The starting design was a 114-residue nanobody (VHH) against a LytR/AlgR family response regulator transcription factor from an unclassified Flavihumibacter, or possibly one domain of that protein. All structures and binding outcomes here were predicted by computation, and none was measured. Numbering is sequential along each chain, without an antibody scheme.

Target: MQLHELYIRNNNRRYRVALEDILLVESSNNYCRIHTTAKKSHLVRRPLEDLADKLPAEAFIRIHKSYIIGRSHIQFFEGYNVQVNDKRLPIGRAYYNELMKSMVVF

Starting design: QVQLQESGGGLVQAGGSLRLSCAASGSISSDDSMGWYRQAPGKQREFVAISHNGETFYAGSVKGRFTISRDNAKNTVYLQMNSLEPEDTAVYYCNVRKLLSNYWGQGTQVTVSA

The predicted pose of the binder on its target:
Amino acid sequence: MQLHELYIRNNNRRYRVALEDILLVESSNNYCRIHTTAKKSHLVRRPLEDLADKLPAEAFIRIHKSYIIGRSHIQFFEGYNVQVNDKRLPIGRAYYNELMKSMVVF
Amino acid sequence: QVQLQESGGGLVQAGGSLRLSCAASGSISSDDSMGWYRQAPGKQREFVAISHNGETFYAGSVKGRFTISRDNAKNTVYLQMNSLEPEDTAVYYCNVRKLLSNYWGQGTQVTVSA
Repeated sequence: MQLHELYIRNNNRRYRVALEDILLVESSNNYCRIHTTAKKSHLVRRPLEDLADKLPAEAFIRIHKSYIIGRSHIQFFEGYNVQVNDKRLPIGRAYYNELMKSMVVF
Repeated sequence: QVQLQESGGGLVQAGGSLRLSCAASGSISSDDSMGWYRQAPGKQREFVAISHNGETFYAGSVKGRFTISRDNAKNTVYLQMNSLEPEDTAVYYCNVRKLLSNYWGQGTQVTVSA
């Protein structure tokens, strides 16, 4: 069974967020922020590890202690950075080697 | 670039009230978080309250006593602090969080005497 969306509870509502619309999830202060293609973010009162456990690895990859990115939105890697749409994100030192080994490069 | 100016700190008796203000310069959208953190002597900075896209979030220790509000037209966030306790004594910091940028004010001292 393949996951297609998340529901985020805020103010007695459950907001639907399609997985293909998720650009990245960031750990920010005491919350995670889910950034979407609609240029709108959702706050979630959960640690990033909880979201990492729920998000399918075929669609998402953790690149930093603070960032998980949607694989379908990656444009390129350059040095210790990745471009996701119009955003340039750092790759954490602890994540770099495994990330590089996981790529199929021609 | 965002610059933050806090005001409203001071000395108050237990049970009293204070209202903190923080004006931000620069471009702030409703999707940028604005909030308050505090740091007591010898302790780590801790979350107090945050305003994001019309939603508000509070630390458990201040819920029901503190109220955050935000005026997006003025790029200003407020913290109304009621029923203050000596344990609320700290430097209170204003924060603006964008995706790749995290801006902090210089802090304002709040001191609650018994």

The nanobody lay across a surface made mostly of strands. Its framework F47 and CDR2 residues I50 and F57 gathered around target Y31, while framework Y37 hydrogen-bonded to target N29. CDR1 and CDR2 both bonded to target S41. In CDR3, R97 formed a salt bridge with target E26, and L99 rested against target E26, H35 and K87.

## Candidate 1: E55Q

In CDR2, E55 lay against target N10 and N11 and hydrogen-bonded to N11. Owing to E55Q, the complex was predicted to strengthen. Q55 touched target N10 and L43 and bonded to the L43 backbone, while binder N53 gained a backbone hydrogen bond to N10. Unlike a carboxylate, an amide can donate hydrogen bonds as well as accept them, which may have suited this strand. The change was kept.

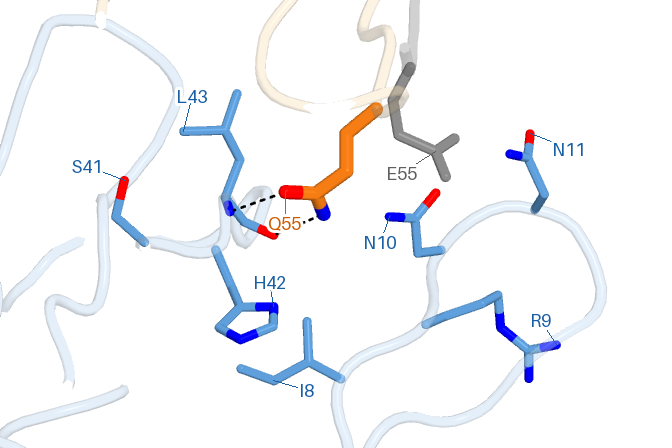
E55Q near target N10, N11 and L43, with the old side chain in gray, the new one in orange and target residues in blue. Throughout, dashed lines are the polar contacts of just the one model drawn; a bond that most other predictions lack is treated as absent in the text.

## Candidate 2: F57V

The CDR2 ring of F57 covered target Y31, L43, V44 and R45. Our model estimated that F57V left binding about the same. Valine reached only L43 and R45, so the other two contacts seemed dispensable in this design. F57 stayed.

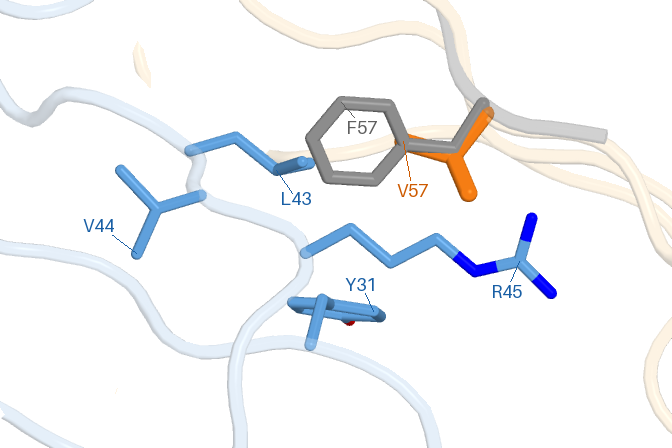
F57V with target Y31, L43, V44 and R45.

## Candidate 3: I50S

I50, also in CDR2, sat against target Y31 and L43. The binder with I50S was expected to bind far less avidly than the best design so far. The model could not place it reliably on the target. Serine was probably too short to fill the space beside Y31, and the change was dropped.

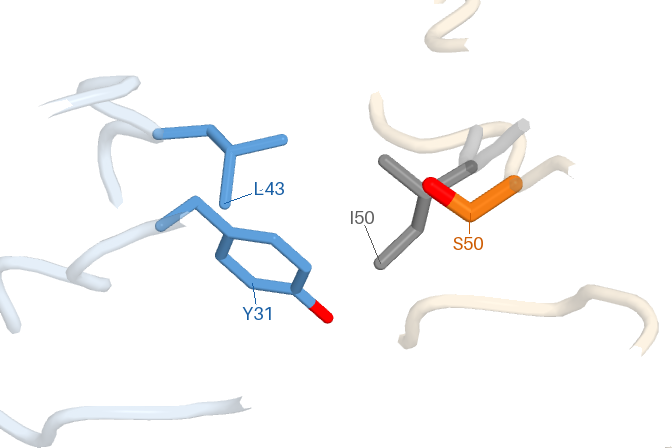
I50S beside target Y31 and L43.

## Candidate 4: D32W

D32 in CDR1 had no lasting contact with the target. With D32W, the predicted complex weakened. Tryptophan found no steady partner either. Binder L99 gained contact with target Y67, but binder D31 no longer rested on target S41, and binder K98 lost its backbone bond to target R33. The bulky ring may have disturbed the neighboring loops, and D32 was retained.

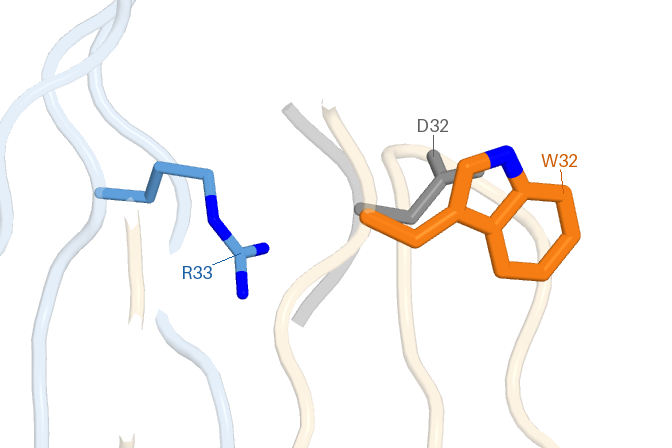
D32W and target R33.

## Candidate 5: L99N

In CDR3, L99 nestled among target E26, H35, K87 and L89. The model estimated that L99N made little difference to binding. Asparagine only grazed K87, and binder F57 and R97 lost touch with target Y31 and S28, respectively. Binder L100 moved against target E26, perhaps compensating. The change was not adopted.

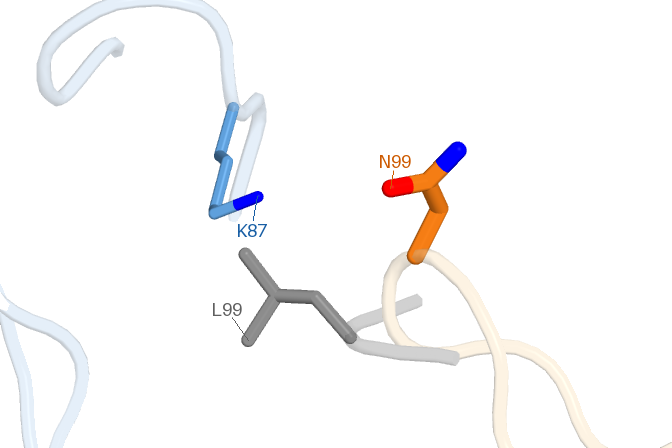
L99N near target K87, with the old binder laid onto the new pose.

## Candidate 6: F57Y

This change added a hydroxyl to the ring that spanned target Y31, L43, V44 and R45. The F57Y binder was expected to bind about as avidly as the best design so far. Tyrosine kept only the R45 contact, again suggesting that broad coverage was not essential here. F57 remained.

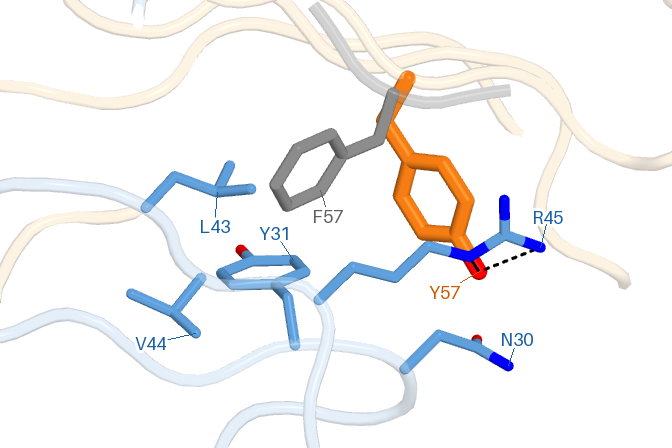
F57Y among target N30, Y31, L43, V44 and R45.

## Candidate 7: R97L

Besides its salt bridge to target E26, R97 in CDR3 hydrogen-bonded to target S28 and lay close to the like charge of target R33. After R97L, the modelled complex held about as well as before. Leucine still touched S28 and R33 and kept the backbone bond to R33, while a few contacts shifted elsewhere. Losing the salt bridge may have been offset by relief from repulsion. R97 was left in place.

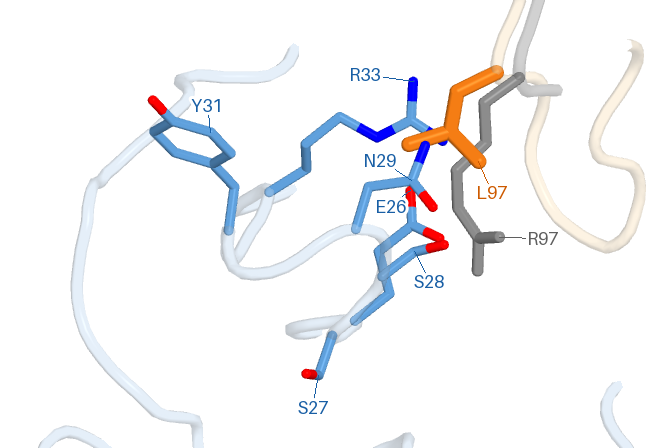
R97L with target E26, S28 and R33.

## Candidate 8: L99I

This change moved the branch point of the leucine that touched target E26, H35, K87 and L89. Our model estimated that L99I diminished binding. Isoleucine kept H35 and K87 but traded E26 and L89 for target L24. Branching next to the backbone may have fitted the loop poorly, since lost contacts alone would not explain why asparagine was tolerated. The change was discarded.

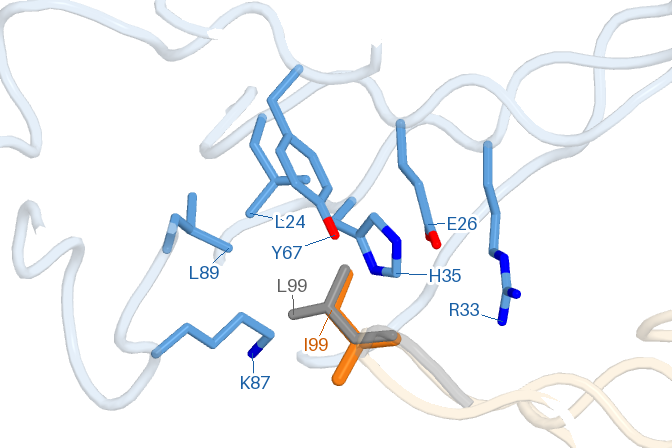
L99I among target L24, E26, H35, K87 and L89.

## Candidate 9: S33Y

Binder S33, in CDR1, hydrogen-bonded to target R33. The binder with S33Y was predicted to bind far less avidly than the best design so far. No dependable binding arrangement emerged. A tyrosine ring probably needed more room than this spot offered, and serine stayed.

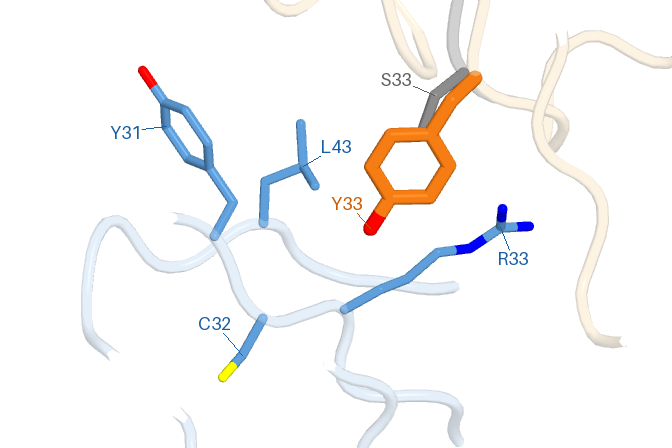
S33Y near target Y31, C32, R33 and L43.

## Candidate 10: L99W

Here a large aromatic ring replaced the leucine lying against target E26, H35, K87 and L89. Owing to L99W, the predicted complex strengthened. The binder shifted, with W99 meeting target L23, H35 and K39, and binder L100 taking over target K87. Binder D31 and H52 gave up hydrogen bonds to target S41. The broad indole likely repaid that cost by reaching a patch that leucine had missed. The change joined E55Q in the best design so far.

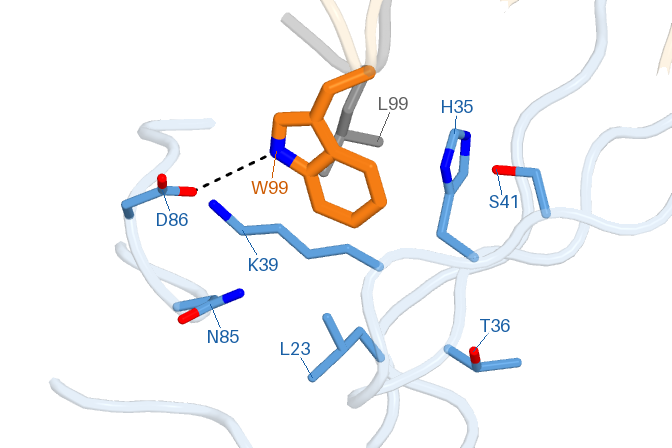
L99W near target L23, H35, T36 and K39, with the old binder laid onto the new pose.

## Candidate 11: I50E

In the shifted pose, I50 touched only target Y31. The model estimated that I50E greatly boosted binding. Glutamate still lay against Y31, added a hydrogen bond to it and formed a salt bridge with target R33. Binder S33 lost its bond to that arginine, while W99 gained one to the target T36 backbone. Unlike serine, glutamate apparently had the length to fill this space and the charge to pair with R33. It was carried forward with E55Q/L99W.

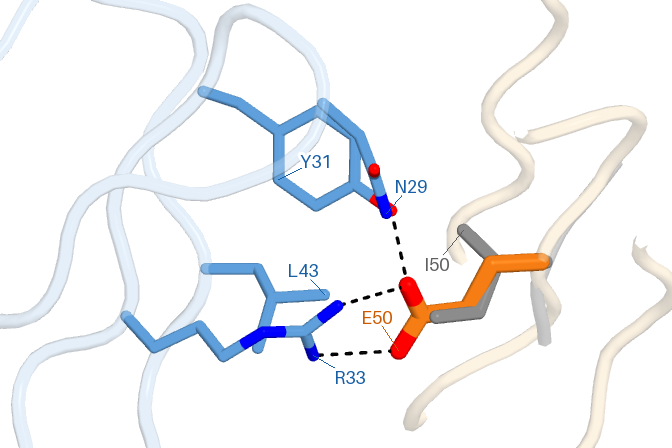
I50E with target N29, Y31, R33 and L43.

## Candidate 12: N102K

N102 in CDR3 made no consistent target contact. The N102K binder was expected to bind about as avidly as the best design so far. Lysine merely brushed target E26, probably too loosely for the opposite charges to help. N102 was retained.

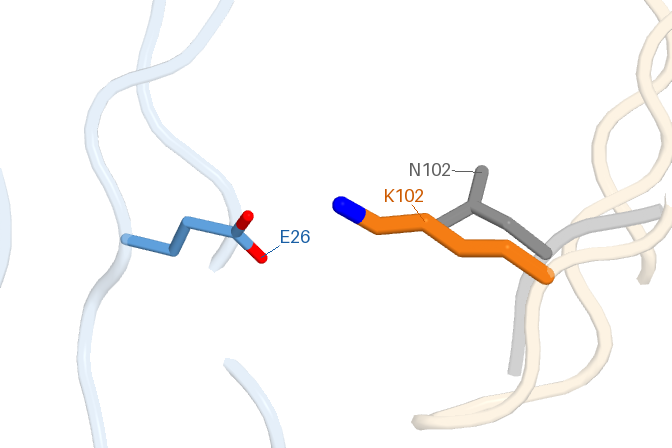
N102K and target E26.

## Candidate 13: N53D

N53 in CDR2 made a backbone hydrogen bond to target N10. With N53D, the predicted complex stayed about as strong as before. Aspartate kept that bond and added another to N10, and binder H52 came against target S41. The extra bond may only have replaced one to water. The change was not kept.

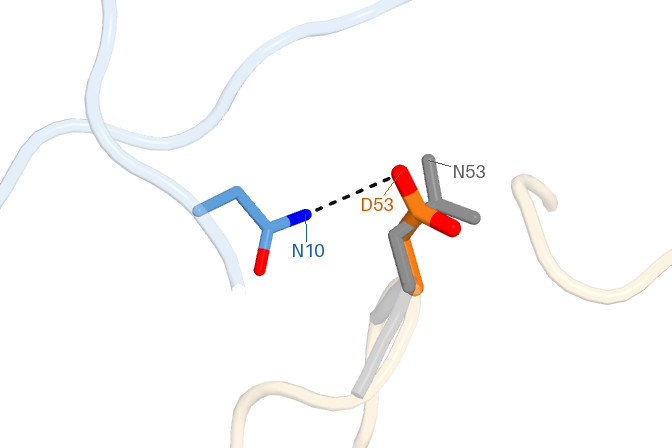
N53D beside target N10.

## Candidate 14: T56L

T56, in CDR2, was linked to target R45 by a backbone hydrogen bond. Our model estimated that T56L did not appreciably change binding. Leucine preserved the bond and added nothing, suggesting that the side chain mattered little. T56 stayed.

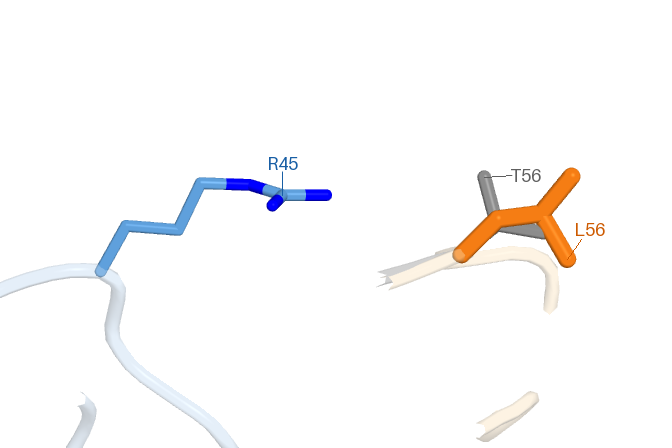
T56L near target R45.

## Candidate 15: S101D

S101 in CDR3 had no steady partner on the target. The binder with S101D was predicted to bind about as avidly as the best design so far. Aspartate formed a salt bridge with target K87, and binder W99 gained contact with target T36. Such a bridge may be worth little if water competes for both charges. The change was set aside.

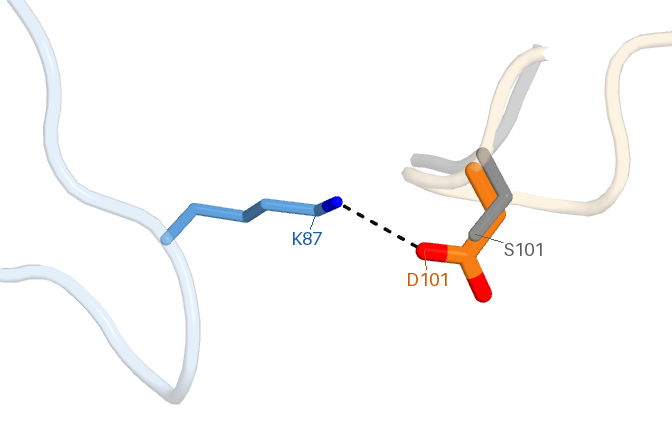
S101D and target K87.

## Candidate 16: H52R

H52 in CDR2 bonded to the target S41 backbone and leaned on target L43. Owing to H52R, the predicted complex weakened sharply. The model found no trustworthy placement for the binder. Arginine was probably too long for the site, and its charge may have been unwelcome near target R33. H52 was retained.

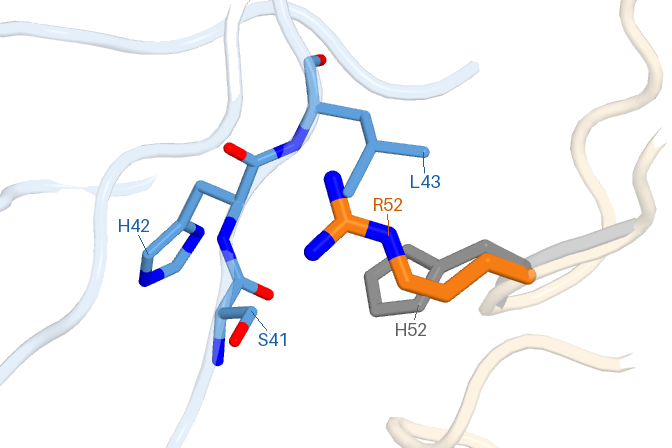
H52R near target S41, H42 and L43, with the variant laid onto the earlier design's pose.

## Candidate 17: T56V

This change swapped a hydroxyl for a methyl on the threonine whose backbone bonded to target R45. The model estimated that T56V left binding essentially unchanged. The bond survived, as it had with leucine, and binder W99 picked up contact with target T36. The backbone again appeared to do the work at position 56, so threonine remained.

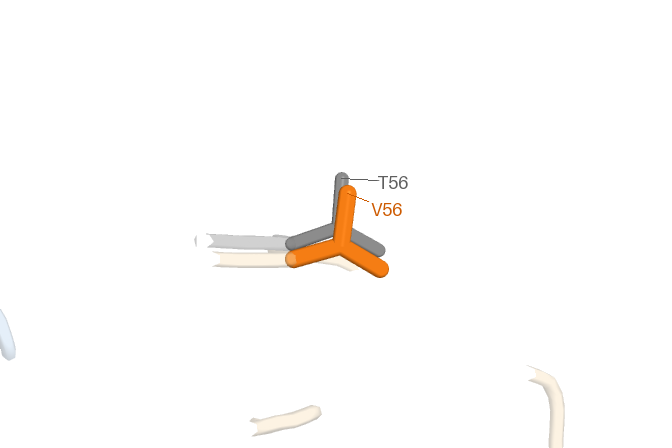
T56V, with no target residue close enough to be drawn.

## Candidate 18: F57L

F57 now rested on target Y31, L43 and R45. The F57L binder was expected to bind less avidly than the best design so far. Leucine touched the same three residues, but binder E50 no longer lay against Y31, while binder W99 and L100 gained contacts with target H35 and L24, respectively. The ring may have helped seat E50, which was absent when valine and tyrosine were tolerated, though the contacts did not settle this. F57 was kept.

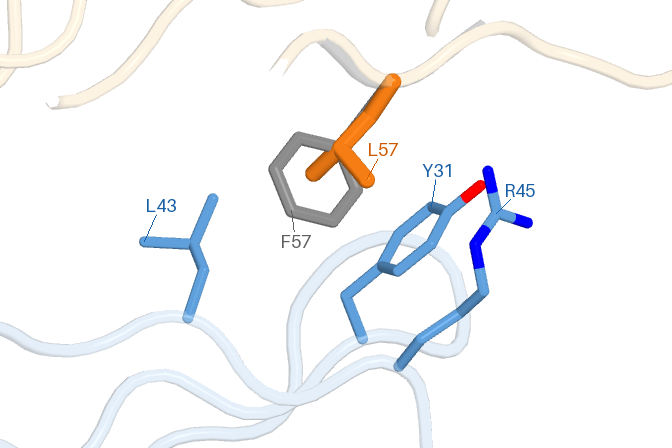
F57L with target Y31, L43 and R45.

## What the predictions favored

The best design overall carried I50E/E55Q/L99W. It was predicted to bind far better than the starting design, with a confidently modelled interface.

Final design: QVQLQESGGGLVQAGGSLRLSCAASGSISSDDSMGWYRQAPGKQREFVAESHNGQTFYAGSVKGRFTISRDNAKNTVYLQMNSLEPEDTAVYYCNVRKWLSNYWGQGTQVTVSA

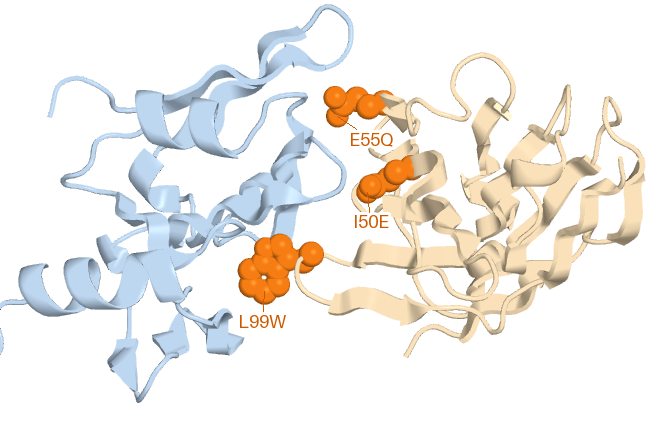
The whole final complex, with the target in pale blue, the binder in pale orange and the side chains that differ from the start as orange spheres.

Above all, the predictions favored glutamate at binder position 50, reaching both target Y31 and R33. Around it, binder F47 and F57 supplied aromatic cover for Y31, and binder Y37 bonded to target N29. Along CDR2, they favored the compact H52 against target S41 and L43, and a neutral amide at 55 beside target N10. Binder positions 53 and 56 contributed backbone bonds and tolerated the replacements tried.

In CDR3, the preference was for a large aromatic at 99, lying against target L23, K39 and K40 and bonding to the T36 backbone, with binder L100 covering target H35 and K87. Binder R97 paired with target E26, although leucine did as well in an earlier design, and added charges at binder positions 101 and 102 brought no predicted gain. The binder changes to avoid were serine at 50, bulky aromatics at 32 or 33, arginine at 52, isoleucine at 99 and, at least alongside E50 and W99, leucine at 57.